# A minibinder on the surface of CheW

The binder covers a stretch of strands and loops on the purine-binding chemotaxis protein CheW from Brevibacillus, where hydrophobic side chains lie among charged and polar ones. Nothing here is measured: every structure and every outcome is computed.

Target sequence: MSKAAVSQKEVIFRINQEEYGISVTEVVSIEKAHDITTVPRQNPFLLGVIHLRGSVIPVVDLHHALQGTPARITDSTRYIIVSVGDEVVGFVVDAATDIIDVPQSIIQKPAVVRSDFIYGIAKLDQRMIVLLDIPRLMSGIIGDISV

Starting binder, 69 residues: SNFVPALRKFSNLVDDVKKNPKDLKGAGKKFKKIAKGYTVEEIKEVPEYMNPEDRKIFKKYIKKYLLNQ

In silico complex, binder last:
Amino acid sequence: MSKAAVSQKEVIFRINQEEYGISVTEVVSIEKAHDITTVPRQNPFLLGVIHLRGSVIPVVDLHHALQGTPARITDSTRYIIVSVGDEVVGFVVDAATDIIDVPQSIIQKPAVVRSDFIYGIAKLDQRMIVLLDIPRLMSGIIGDISV
Amino acid sequence: SNFVPALRKFSNLVDDVKKNPKDLKGAGKKFKKIAKGYTVEEIKEVPEYMNPEDRKIFKKYIKKYLLNQ
């Protein structure tokens, strides 16, 4: 019933030339980049923590996790603050560019999933958007970021 | 790693083929140039993320490329 009319609202962000989406239901906020307090961690993607409205939030380098190279901080850099289960985590991205409605009917999902982080691919107006599976990204790629 | 850029580049190639269906030689050369940047395993997975029409187009180029390896 709901699938016939269903689209999902996605926060669109960019890493290099690639566009990714995170469901708005998982996004707490989008923040301009600001100083990260480094912590003694062995997780290769954990940059440190930020203080945001009284909370201490771990921040991970999604550029590194998804594309294998460290993020470059610019005026366009954003932290996408995401809720995953009971945890809150910030993702460093090159830019947060859009919020769009993605019809579920156009989302291509493989029968056999090889990637731990791809929920599906949506192609809209010749834009290819990689929709993230956040729980799988955390458990399969990023790992433990407890501080 | 390299898989998401592969998806984008090959998706763009399929769009180019649909836009200019007469330029078969140009499309074949572009496919080979892109494919050199990726493993056979990565290339074979790309069509799993395409709609049926795009997948059919793309698979013609995979087959031709693999026969020339």
């Amino acid at each position: 019933m709901s699938k016939a009319a269903v689209s999902q609202k996605e926060v669109i962000f960019r890493i290099n030339q690639e566009e990714y989406g995170i469901s708005v239901t998982e996004v707490v906020s989008i923040e301009k980049a600001h100083d990260i307090t480094t912590v003694p961690r062995q997780n290769p993607f954990l940059l440190g923590v930020i203080h945001l409205r009284g909370s201490v939030i771990p921040v991970v380098d999604l550029h590194h996790a998804l594309q294998g190279t460290p993020a470059r901080i610019t005026d366009s850099t954003r932290y996408i603050i995401v809720s995953v289960g009971d945890e809150v985590v910030g993702f460093v991205v090159d830019a947060a560019t859009d919020i769009i409605d993605v019809p579920q009917s156009i989302i291509q999902k493989p029968a056999v999933v090889r990637s731990d982080f791809i929920y599906g691919i949506a192609k809209l107006d010749q834009r290819m958007i990689v929709l993230l599976d956040i729980p799988r990204l955390m458990s399969g790629i990023i790992g433990d970021i407890s501080v | 790693s390299n898989f998401v850029p592969a998806l984008r580049k090959f998706s763009n190639l399929v769009d180019d083929v649909k836009k200019n269906p007469k330029d078969l030689k140009g499309a074949g050369k572009k496919f080979k140039k892109i494919a050199k940047g990726y493993t056979v395993e990565e290339i074979k997975e790309v069509p799993e993320y395409m709609n049926p029409e795009d997948r059919k187009i793309f698979k013609k180029y995979i087959k031709k490329y693999l026969l020339n390896q």

Binder helix 1 lies across target Y20, F117, I118, I121, M128 and V130, with polar links to Q17, E18 and K123. Helix 3 meets target P110, R114, I118 and I121, and helix 4 also reaches K123. Each trial mutates the running best binder, initially the starting design, and is compared with it.

## Where helices 1 and 3 meet the target

Q: Is the predicted effect of R8V with Y49E on affinity enhancing, neutral or detrimental?

A: Strongly detrimental. Binder R8 hydrogen-bonds to target Q17, forms a salt bridge with E18 and lies against M128, while binder Y49 covers target P110, I118 and I121. Valine cannot make those polar links, and glutamate brings charge to a hydrophobic patch. The variant has no reliable placement, and either mutation could be responsible.

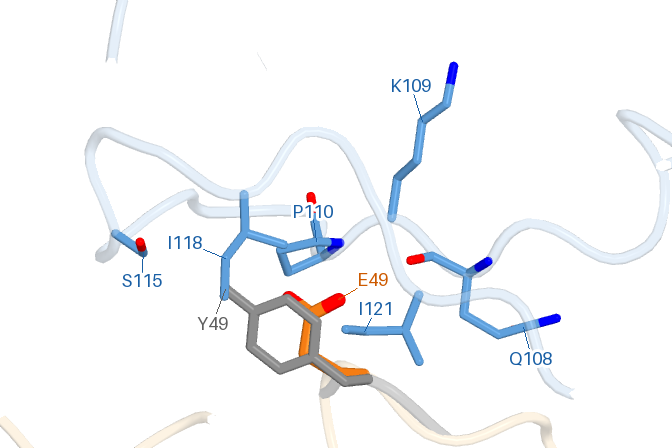
Y49E laid onto the earlier pose near target P110, I118 and I121, with the old side chain gray, the new one orange and target residues blue. In every panel, a dashed line is a polar contact in that particular model; the text goes by what most predictions agree on, which may be fewer bonds.

Q: Is predicted binding worse or better with L7F?

A: Better. In helix 1, phenylalanine touches target I121 and M128 as leucine does, and binder Y49 gains a contact with target G120. The larger ring probably fills this hydrophobic space more fully. L7F joins the running best.

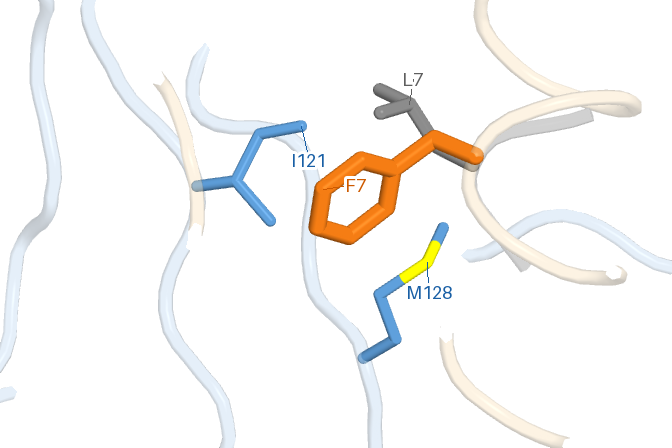
L7F beside target I121 and M128.

Q: Would E48Q with Y49M be expected to help or hurt the interaction?

A: Hurt, badly. In helix 3, E48Q removes a negative charge beside target R114, and Y49M takes the ring off target P110, I118, G120 and I121. Methionine is hydrophobic but may not replace a broad, flat surface. The complex becomes too uncertain to show what each mutation does.

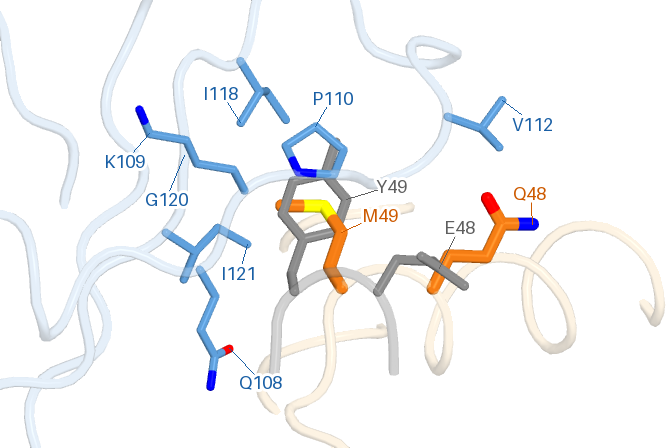
E48Q and Y49M near target P110, I118 and I121.

Q: Would passing over S11F mean missing a better predicted binder?

A: Not on this running best; predicted binding falls sharply. Binder S11, in helix 1, loses its hydrogen bond to target K123, and no dependable pose emerges. The new ring also sits one helical turn from binder F7, so the two may compete for room.

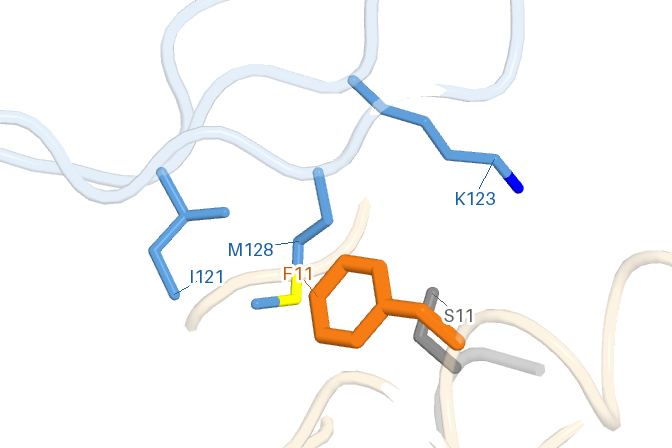
S11F near target I121, K123 and M128.

Q: How would F7D with Y49K change the modelled interaction?

A: It would weaken it greatly, leaving the binder's position unresolved. Both binder rings lie against target I121, and both give way to charged side chains. Burying charges on hydrophobic surface is usually costly, which may explain the result.

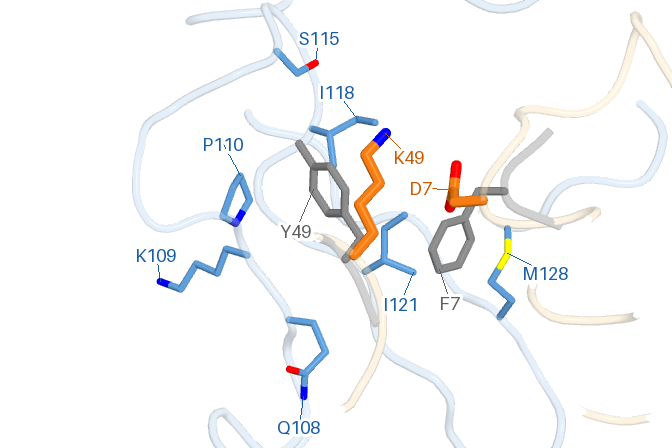
F7D and Y49K laid onto the earlier pose near target P110, I118, I121 and M128.

Q: Do F7V and K44L enhance predicted affinity, leave it alone or reduce it?

A: They reduce it. Valine still reaches target I121 and M128, but binder Y49 loses target G120 and binder N51 loses target Q108. Position 44, in helix 3, has no persistent target contact with either side chain. Underfilled space at position 7 is the likelier cause, though it is not isolated.

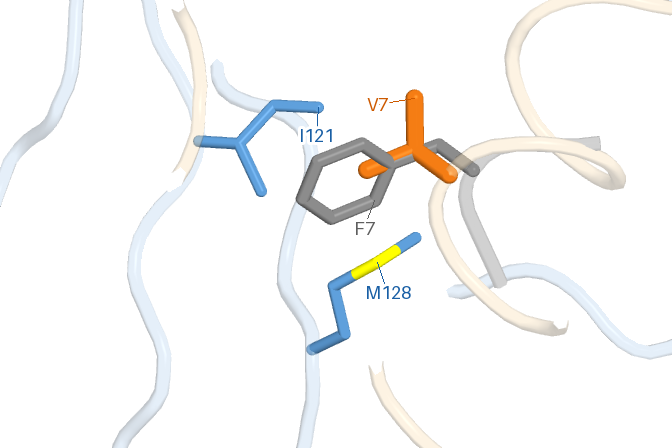
F7V beside target I121 and M128.

## The start of helix 1 and the loop after helix 3

Q: Does predicted binding get worse or better with F3K and P5Y?

A: Much worse, with no trustworthy arrangement of the complex. Binder F3 rests on target I118, and binder P5 only grazes target E18. Lysine is a poor partner for isoleucine, and replacing proline may alter how helix 1 begins; the two effects cannot be separated.

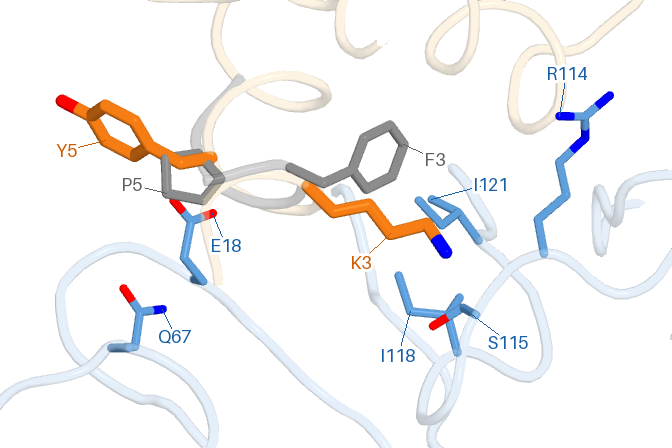
F3K and P5Y laid onto the earlier pose near target E18 and I118.

Q: Is M50F predicted to help or hurt?

A: Hurt. This binder loop position only brushes target Q108 with either side chain, while neighboring binder N51 loses its contact with Q108. The ring may shift the loop, but the contacts explain little.

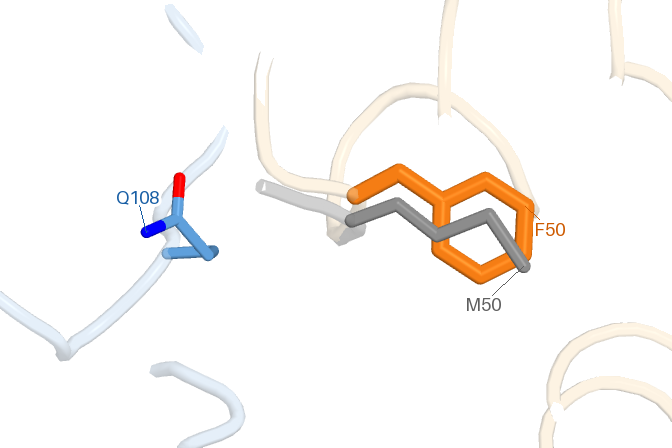
M50F beside target Q108.

## The binding face of helix 1

Q: Would skipping R8S with S11Y forfeit a better predicted binder?

A: No; binding is predicted to decline steeply, and the docking is unreliable. Serine is too short to replace binder R8's links to target Q17 and E18. Tyrosine displaces the serine that bonds to target K123 and may crowd binder F7.

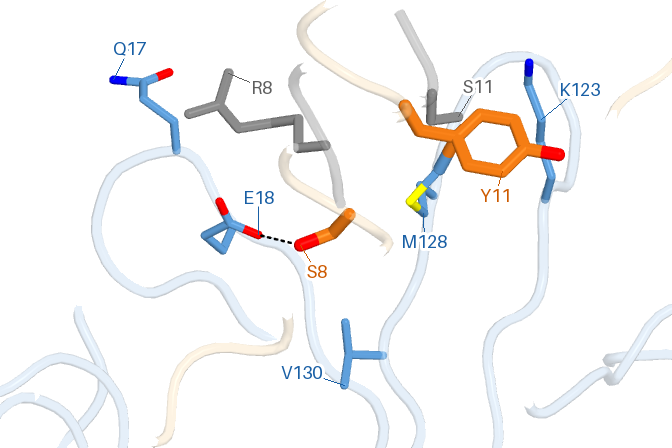
R8S and S11Y near target Q17, E18, K123 and M128.

Q: What would F3Y with R8L do to the computed interaction?

A: Weaken it severely. Tyrosine adds a hydroxyl to the binder ring that touches target I118. Leucine could suit target M128 but offers Q17 and E18 no polar partner. That loss seems the larger one, though without a credible pose neither mutation can be singled out.

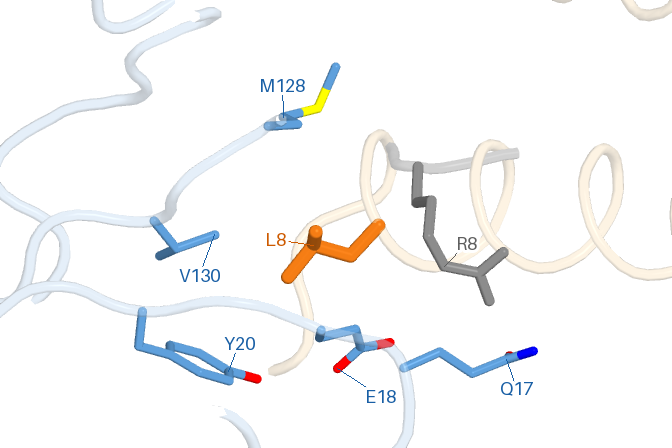
R8L near target Q17, E18 and M128.

Q: For predicted affinity, is V4F with N51L enhancing, neutral or detrimental?

A: Heavily detrimental; the binder finds no clear seat. Binder V4 nestles among target E18, Y20, F117 and V130, where phenylalanine may be too large. N51L also removes the binder loop amide that meets target Q108, so the cause is uncertain.

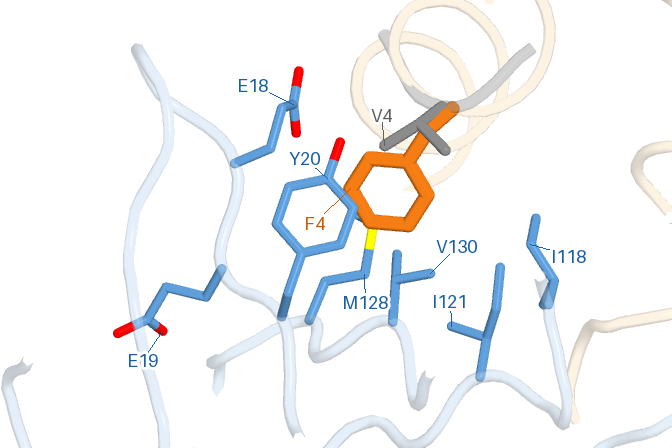
V4F laid onto the earlier pose near target E18, Y20 and V130.

Q: Is binding expected to be worse or better with V4T?

A: Far worse, and the pose becomes doubtful. Threonine has nearly valine's shape but swaps a methyl for a hydroxyl. This suggests that the hollow lined by target Y20, F117 and V130 needs a nonpolar occupant as well as a good fit.

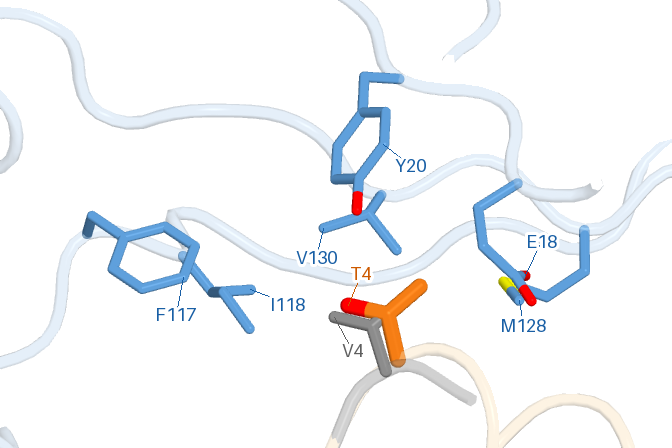
V4T near target Y20, F117 and V130.

## Around target I121 and M128

Q: Would Y49Q help or hurt the modelled interaction?

A: Hurt, by a wide margin. This mutation alone leaves the binding mode undefined. A flexible, polar amide probably cannot cover target P110, I118, G120 and I121 as the tyrosine ring does, which also fits the earlier replacements of binder Y49.

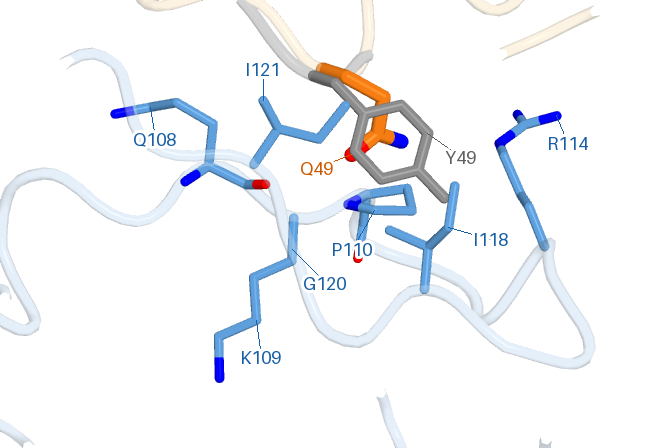
Y49Q laid onto the earlier pose near target P110, I118, G120 and I121.

Q: If F7L with E48D is left out, is a better predicted binder missed?

A: No; predicted binding declines. Binder D48 forms a salt bridge with target R114 and binder P5 settles against target E18. Leucine keeps target I121 and M128, but binder Y49 loses target G120. Undoing the favorable L7F plausibly accounts for the decline, leaving aspartate's own effect unclear.

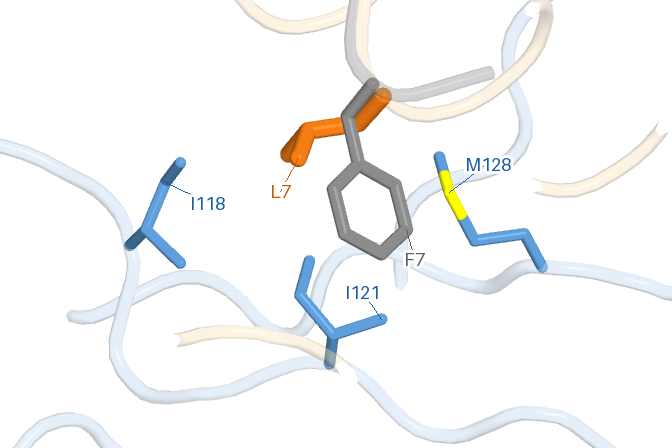
F7L near target I118, I121 and M128.

Q: How is F7W with Y49G predicted to change the interaction?

A: It weakens it greatly, and no convincing complex forms. Glycine strips away the binder side chain covering target P110 and I118, while tryptophan adds bulk by target I121 and M128. Since Y49Q alone is so damaging, this trial says little about tryptophan.

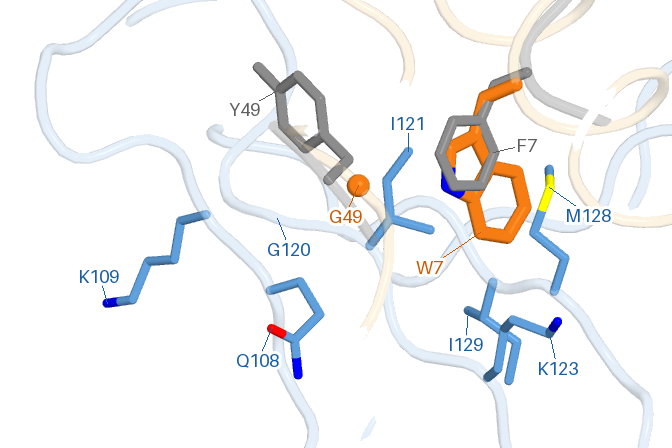
F7W and Y49G laid onto the earlier pose near target G120, I121 and M128.

Q: How does V4Q with R8Y rate for predicted affinity: enhancing, neutral or detrimental?

A: Very detrimental, with the binder's placement in doubt. Glutamine brings polarity to the hollow by target F117 and V130, as threonine does, and tyrosine cannot form a salt bridge with target E18. Either change might suffice.

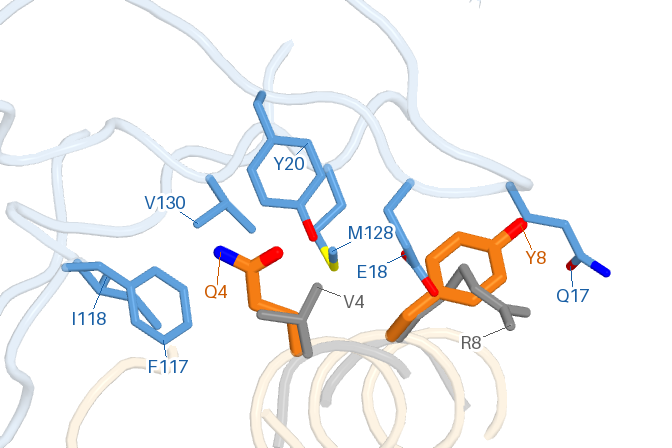
V4Q and R8Y laid onto the earlier pose near target Q17, E18, F117 and V130.

## Around target K123 and R114

Q: Is computed binding worse or better with D54T?

A: Much worse. Binder D54, in helix 4, forms a salt bridge with target K123 that neutral threonine cannot make. The pose is no longer secure, suggesting that this charge pair helps anchor the binder.

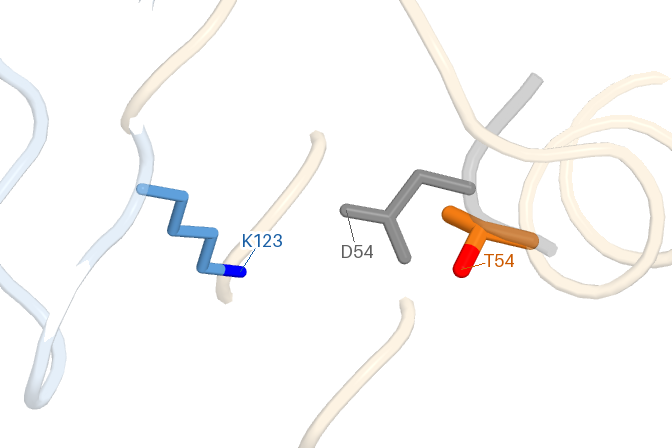
D54T beside target K123.

Q: Are E45V and N51S expected to help or hurt?

A: Help. In helix 3, valine stays against target R114, perhaps suiting the nonpolar part of its side chain. In the binder's loop, serine touches target Q108 more lightly than asparagine does. These contacts do not explain the gain or assign it to either mutation. Both enter the running best.

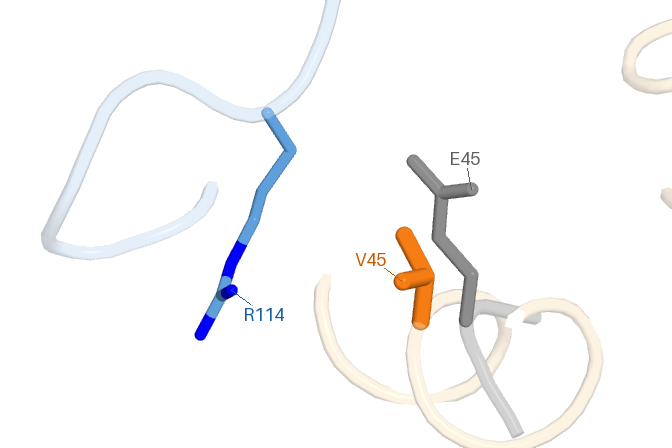
E45V beside target R114.

Q: Would passing over F7A with S11F mean missing a better predicted binder?

A: Yes; predicted binding improves. Binder A7 keeps only target M128, while binder F11 trades serine's hydrogen bond for contact with target I121, K123 and M128. Binder P5 gains target E18, although binder K18 comes near the like-charged target K123. S11F does badly with F7 present, so alanine probably makes room for the ring to cover the patch from one turn along. Both mutations are carried forward.

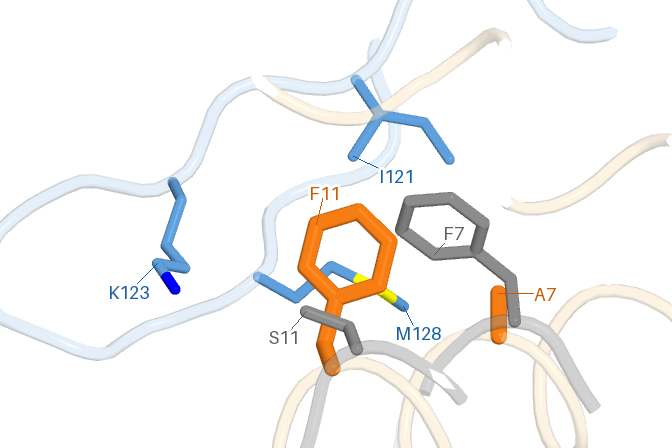
F7A and S11F beside target I121, K123 and M128.

## What this surface of CheW wants

The best design overall carries A7, F11, V45 and S51. It is predicted to bind far better than the start, with a confidently modelled interface.

Final binder: SNFVPAARKFFNLVDDVKKNPKDLKGAGKKFKKIAKGYTVEEIKVVPEYMSPEDRKIFKKYIKKYLLNQ

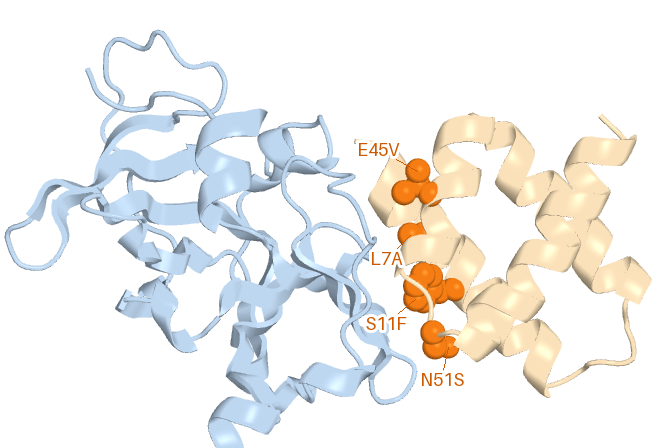
The final complex, with the target pale blue, the binder pale orange and side chains that differ from the start as orange spheres.

The predictions favor a hydrophobic center: a small nonpolar valine at binder position 4 against target Y20, F117 and V130, tyrosine at 49 over target P110, I118, G120 and I121, and one phenylalanine by target I121 and M128. That ring does best at binder position 11 with alanine at 7. Binder F3 covers target I118, though it is never changed alone.

Around the center, they favor binder D54 paired with target K123, which binder D15 also bridges. Binder R8 appears to suit target Q17 and E18, but its replacements all come with other mutations. Binder V45 and E48 meet target R114, the latter through a salt bridge, and V45 is favored together with S51.

The predictions argue against polar or bulky side chains at binder position 4, losing the ring at 49 or the charge at 54, phenylalanine at 50, and rings at both 7 and 11 together.